# Substitutions in a minibinder against a Paulinella COQ10 START domain protein

The surface that the binder covered, on the coenzyme Q-binding COQ10 START domain-containing protein from Paulinella, was a largely hydrophobic patch between a set of strands and a helix, bordered by loops and a few charged side chains.

Target sequence: MDKQIIECFSEGCRRLVVRLQTNVAPEILWNVLTDYDNLSRFIPNLALSKLLWRRNNIVEVKQIGSQKLLGLKFSAQVSLEIVEYPQDGRLDFSMLQGDFRRFEGFWQVGQVDEFTSLTYHLIVRGAIGMPISLIEQRLRKDICSNLNAINEEAQKRSTH

Starting binder, a three-helix design of 64 residues: QDEREELIKFARKIAKRAGKNGKISPEQFKKFISLLKYVEENDTDEETFEEVLIVLLILLMMRI

Here is the predicted structure of the unmutated complex.
Amino acid sequence: MDKQIIECFSEGCRRLVVRLQTNVAPEILWNVLTDYDNLSRFIPNLALSKLLWRRNNIVEVKQIGSQKLLGLKFSAQVSLEIVEYPQDGRLDFSMLQGDFRRFEGFWQVGQVDEFTSLTYHLIVRGAIGMPISLIEQRLRKDICSNLNAINEEAQKRSTH
Amino acid sequence: QDEREELIKFARKIAKRAGKNGKISPEQFKKFISLLKYVEENDTDEETFEEVLIVLLILLMMRI
């Protein structure tokens, strides 16, 4: 990662920005990011990802996360609304329902000289009482792992 | 000490809402509640407590 930022803007608010640079063509990264039904094959701790419906450039994706904790498997599901801007290499996302007062951000595929950049940008404002400071470093670490997994999958697709 | 109790109370509230909203199955809800009860009753070390709480909150509240 050539950029990892957590910015505290106000109480309970965080802005997270994580970016990597790669030699993979930007269209391959875009195809990996938008391959919603197959994300669980390579994204860590993602048990299921499924496109539920599409209307023009707006999609809803269902995801099931899973982790082992103290020898037990724990799972939860969420739905995301995603707005695709393929001409700009951008995916805007938000959580449709939840305990966050704000959960919104974007993926950005860009190009700088001969390198492709992949950026994840998140703004989150937790519910009252949420210990956002407790989870922010793990959230950053998990975001970094996700970007690495996306890049690795894109590189595999480039060599085929 | 009081922070720990408040964090467990918050995690229970979030798990209960997730169960009502269908984010977790009834089986998963029972697992979450049982784990939070175990952590509350057994005075687990700080590292284990924090890991349990972080994982539960991340699973219940955050996705890619």

The binder's first helix lay against the target's loops at Asp99 and Pro131, and its second against the strand carrying Phe74. Its third helix ran between the strands and the target's helix, ending in a short tail. Below, residues numbered above 64 are the target's, and the rest are the binder's unless stated otherwise.

All structures were predicted, and every effect reflects a computed assessment of the modelled interface, not a measurement. Each round altered the incumbent, the best design so far, and was compared with it.

## Round 1: L7I and I14M

With L7I and I14M, the design ranked lower. In the first helix, Ile7 touched the target's Leu134 instead of Pro131, while Met14 stayed against Asp99. Binder Arg63 also lost its hydrogen bond to the Ala76 backbone, so the cost may have arisen far from either substitution.

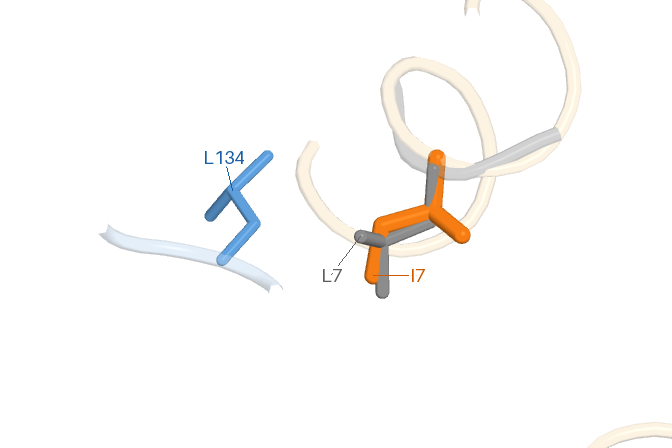
L7I beside target Leu134, with the old side chain in gray, the new one in orange and the target in blue. Dashes in these pictures mark polar contacts in a single prediction; some don't hold up in repeat predictions, and the text doesn't count them.

## Round 2: L7K, R17K, I24V and L60F

The combination of L7K, R17K, I24V and L60F ranked below the incumbent. Lys17 preserved the salt bridge to the target's Asp99, Val24 still met Ala76, and Phe60 gained contact there. Lys7, however, only grazed Pro131. A charged side chain plausibly suited that nonpolar ring less well than leucine had.

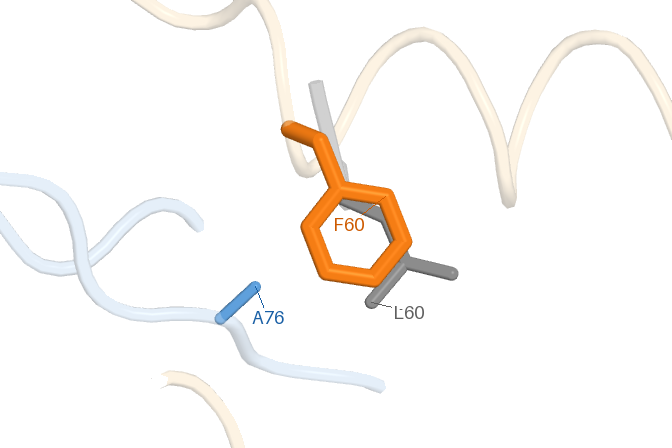
L60F beside target Ala76.

## Round 3: F32Y, E50Y, V55S and L59F

Together, F32Y, E50Y, V55S and L59F lowered the ranking. Tyr32 added a hydrogen bond to the target's Ser75 backbone, and Phe59 extended to Ser75 and Ala76. Tyr50 lost the contact with Leu134. Ser55 exchanged packing against Gln67 and Leu69 for hydrogen bonds to Gln67 and Arg138, which may have been poor compensation for hydrophobic burial.

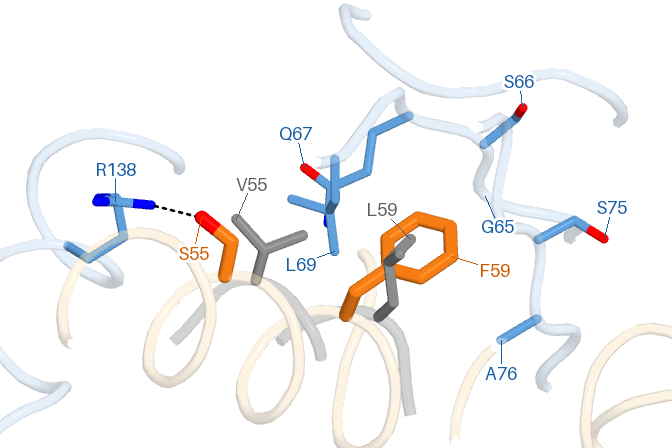
L59F and V55S among target Gln67, Leu69, Ser75, Ala76 and Arg138.

## Round 4: E3R, F10V, F32Y and M61I

A design carrying E3R, F10V, F32Y and M61I ranked higher and became the incumbent. Near the end of the third helix, Ile61 met the target's Phe103 and Leu139, where methionine had met Phe100 and Met130. Tyr32 kept Phe74 and again bonded to the Ser75 backbone. Val10 retained only Gly129 from phenylalanine's broad loop contact, and position 3 still had no steady partner. Better hydrophobic fit or the added hydrogen bond could have helped, but neither was isolated.

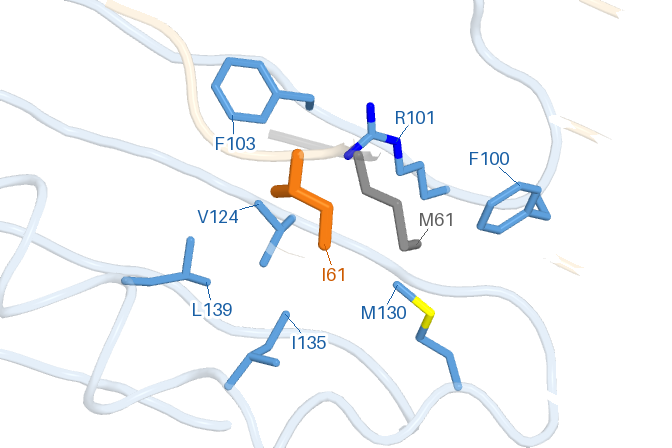
M61I among target Phe100, Phe103, Met130 and Leu139.

## Round 5: Q28M, Y32L, E51M and V55I

The variant with Q28M, Y32L, E51M and V55I ranked far lower, and its position on the target could not be predicted reliably. It removed the groups through which Gln28 and Tyr32 had bonded to the target's Ser75 backbone, along with Glu51's salt bridge to Arg138. It also enlarged the side chain against Gln67 and Leu69. Losing those polar links was a possible cause.

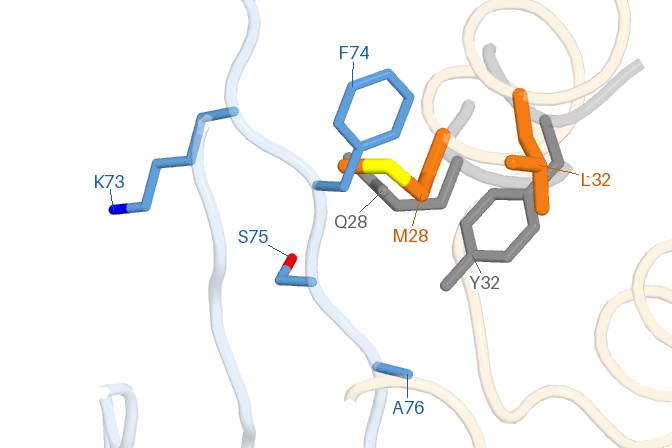
Q28M and Y32L near target Lys73, Phe74 and Ser75.

## Round 6: M62F

M62F left the ranking about level. In the tail, methionine had rested on the target's Tyr120, and the larger ring also reached Phe103, Leu139, Asp142 and Ile143. Binder Ile61 lost Phe103, so the gains may have been offset. Met62 stayed.

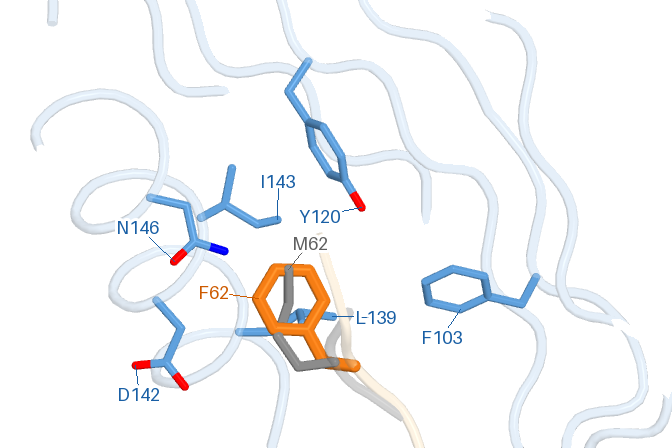
M62F among target Phe103, Tyr120, Leu139, Asp142 and Ile143.

## Round 7: M62I

Little changed in the ranking with M62I, which was not kept. Isoleucine left the target's Tyr120 for Leu139 and Asp142. This position appeared to accept hydrophobic side chains of quite different shapes.

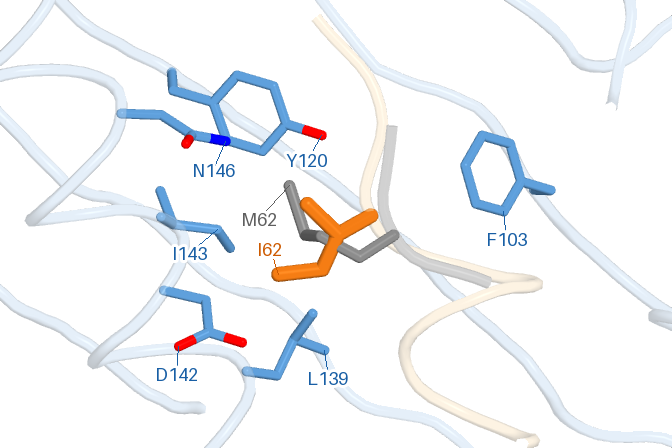
M62I near target Tyr120, Leu139 and Asp142.

## Round 8: Q28K, E50Y, L60S and I61V

Combining Q28K, E50Y, L60S and I61V sent the design far down the ranking, with no dependable placement on the target. Gln28's amide at Ser75 was gone, and tyrosine replaced the glutamate against Leu134. Smaller residues replaced Leu60, which had only brushed the target, and Ile61, which had met Phe103 and Leu139. Their separate effects could not be resolved.

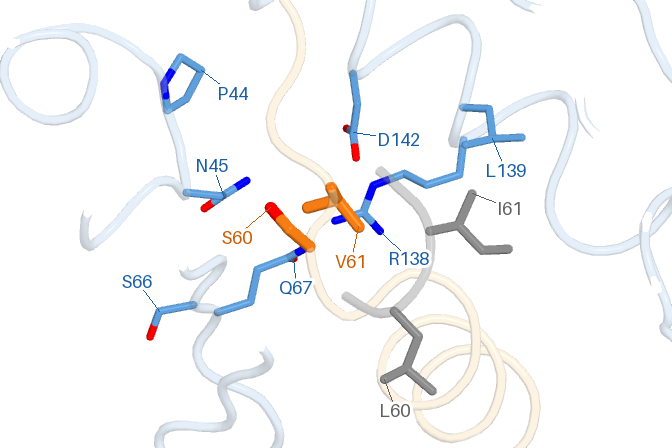
I61V and L60S overlaid on the earlier pose, with target Gln67, Arg138, Leu139 and Asp142.

## Round 9: V10F, K23Q, Q28K and L56K

V10F, K23Q, Q28K and L56K produced a design that ranked far lower, and its binding arrangement was uncertain. Phenylalanine returned to the position beside the target's Gly129, and glutamine replaced a loop lysine that had touched Gln97. Lysines replaced Gln28 and Leu56, both previously against Phe74. Positive charge in that nonpolar setting was probably unfavorable.

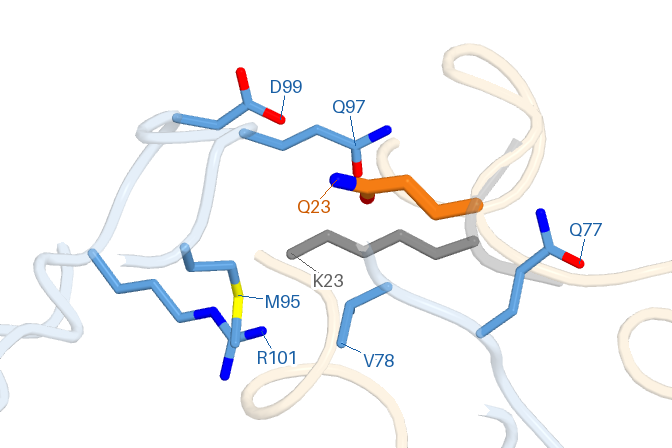
K23Q overlaid on the earlier pose, with target Gln77, Gln97 and Asp99.

## Round 10: L35V

L35V ranked higher and was carried forward. In the second helix, the shorter valine kept the target's Phe74 but released Leu69. Binder Tyr38 reached Leu70, Ile14 reached Met130, and Ile64 gained a backbone hydrogen bond to Trp107. Less bulk may have let the whole binder settle more closely.

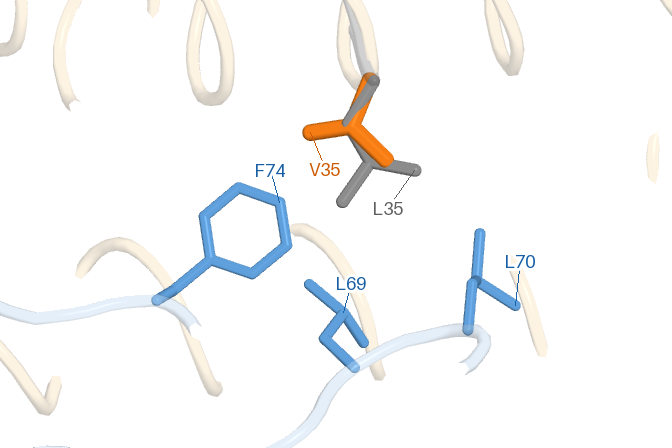
L35V beside target Leu69, Leu70 and Phe74.

## Round 11: E51R and R63Q

The pair E51R and R63Q ranked far below the incumbent. Reversing the charge at position 51 removed the salt bridge to the target's Arg138 and probably introduced repulsion. The new glutamine in the binder's tail touched Val78 and Leu80, but lacked arginine's hydrogen bonds to the target's Gln63, Ala76 and Tyr120. Either loss could have mattered.

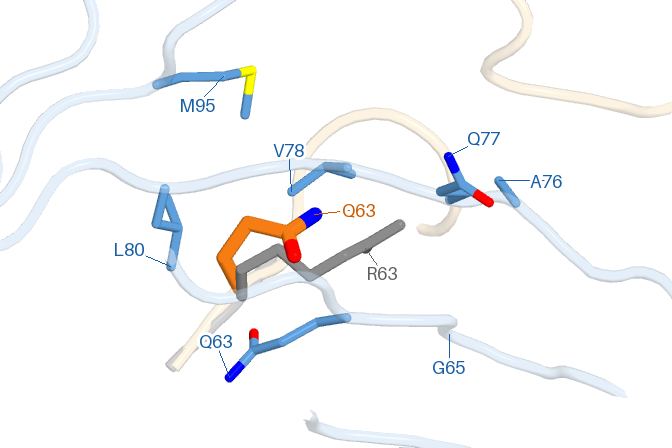
R63Q near target Gln63, Ala76, Val78 and Leu80.

## Round 12: Q28E

On its own, Q28E ranked far lower. Glutamine had lain against the target's Phe74 and Ser75 and hydrogen-bonded to the backbone of Lys73 and Ser75, whereas glutamate held no lasting contact. The two are similar in shape, but a carboxylate cannot donate a hydrogen bond and is costly to bury. This strand edge appeared to need the neutral amide.

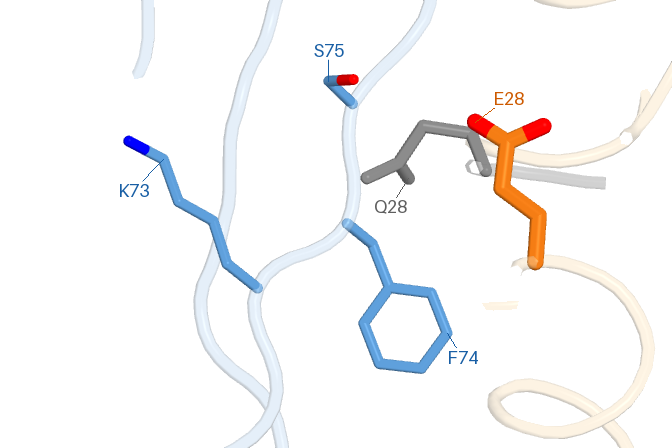
Q28E beside target Lys73, Phe74 and Ser75.

## Round 13: Q28E and L59F

Pairing Q28E with L59F also gave a far lower ranking. Glu28 again had no stable partner, and the binder shifted. Phe59 gained the target's Ser75 and Ala76 while losing Gly65, but its wider reach did not rescue the design.

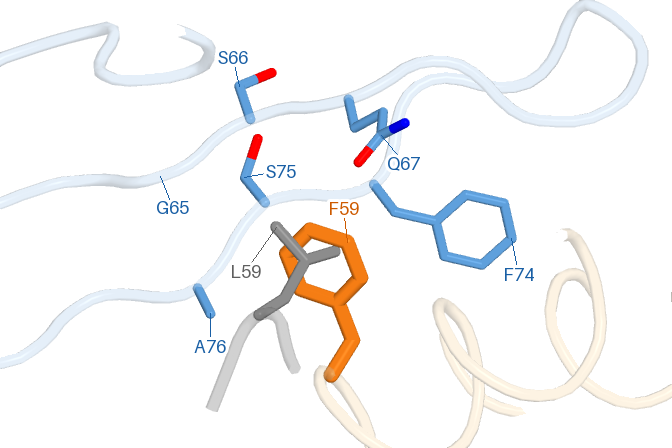
L59F against target Ser66, Gln67, Phe74, Ser75 and Ala76.

## Round 14: L7W, I14M, L57M and R63S

With L7W, I14M, L57M and R63S, the design ranked about the same, and the incumbent stayed. Trp7 added the target's Leu134 to Pro131, and both methionines kept their predecessors' partners. Ser63 touched Val78 and Leu80 without arginine's hydrogen bonds. That tolerance suggested that the charge reversal had been the larger problem in round 11, although compensation by the other substitutions here remained possible.

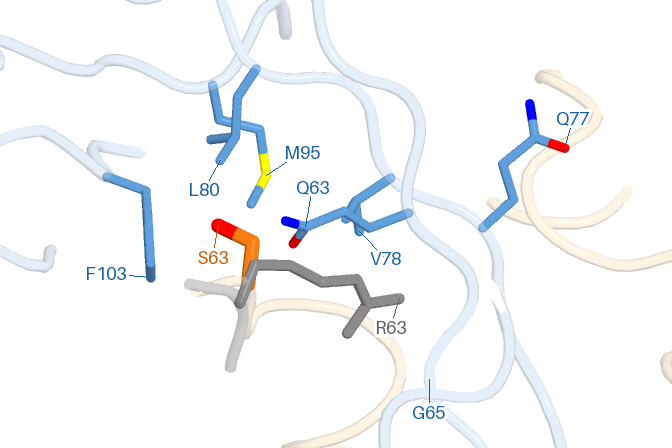
R63S near target Gln63, Val78 and Leu80.

## Round 15: L59F

L59F alone ranked far lower. The ring kept leucine's contacts with the target's Gly65, Ser66, Gln67 and Phe74 and added Ser75 and Ala76. Meanwhile, binder Val55 lost Gln67 and Tyr38 lost Leu70. A rigid ring may have crowded the third helix against the strands, consistent with all three Phe59 designs ranking lower despite its added partners.

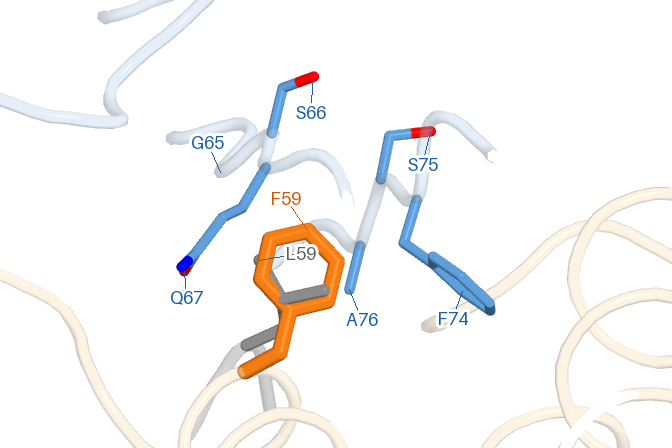
L59F among target Gly65, Gln67, Phe74, Ser75 and Ala76.

## Round 16: V10A and T44F

V10A with T44F ranked higher, making a new incumbent. Ala10 only skimmed the target's Gly129, and loop position 44 had no steady contact before or after. Elsewhere, Tyr32 and Val35 gained Leu69 and Leu53 gained Pro131, while Leu7 lost Pro131 and Gln28 lost its bond to Lys73. The substituted residues' own contacts did not explain the improvement.

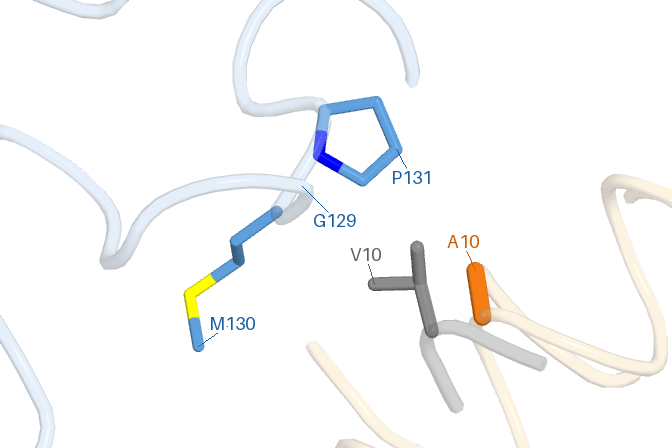
V10A beside target Gly129, Met130 and Pro131.

## The resulting design

The round 16 design was the best overall. It carried E3R, F10A, F32Y, L35V, T44F and M61I, ranked far higher than the start, and had a confidently predicted interface.

Its sequence: QDRREELIKAARKIAKRAGKNGKISPEQFKKYISVLKYVEENDFDEETFEEVLIVLLILLIMRI

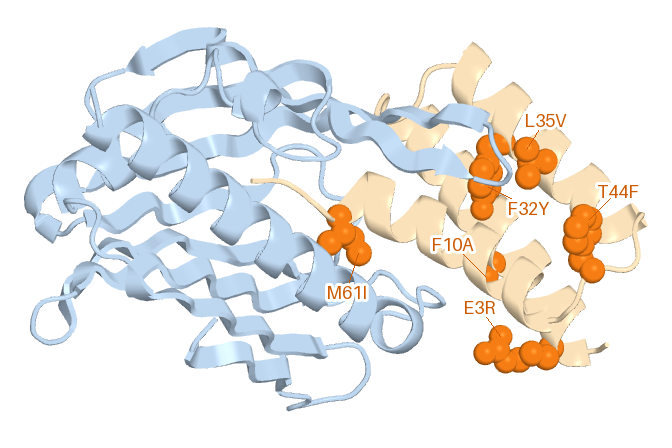
The final complex, with the target in pale blue, the binder in pale orange and the changed side chains as orange spheres.

## What the predictions favor

Along the target's strands, the predictions favored a neutral amide at binder position 28, bonded to the Ser75 backbone, and leucine at 59. Both were supported by single substitutions, as was the smaller valine at 35 against Phe74. Tyr32 shared that surface, although its hydrogen bond was absent from the final model.

The third helix supplied the hydrophobic center. Val52 and Val55 covered the target's Leu69, while Leu53, Ile54, Leu57, Ile58 and Ile61 covered the stretch from Pro131 to Leu139. At the edges, salt bridges joined binder Glu51 to Arg138 and Lys23 to Asp99, though neither was tested alone. Position 62 tolerated varied hydrophobic residues, and position 10 did not need a large one.

The predictions argued most clearly against glutamate at 28 and phenylalanine at 59, and more tentatively against positive charge at 51 or 56. Added bulk and extra contacts were no assurance of stronger predicted binding.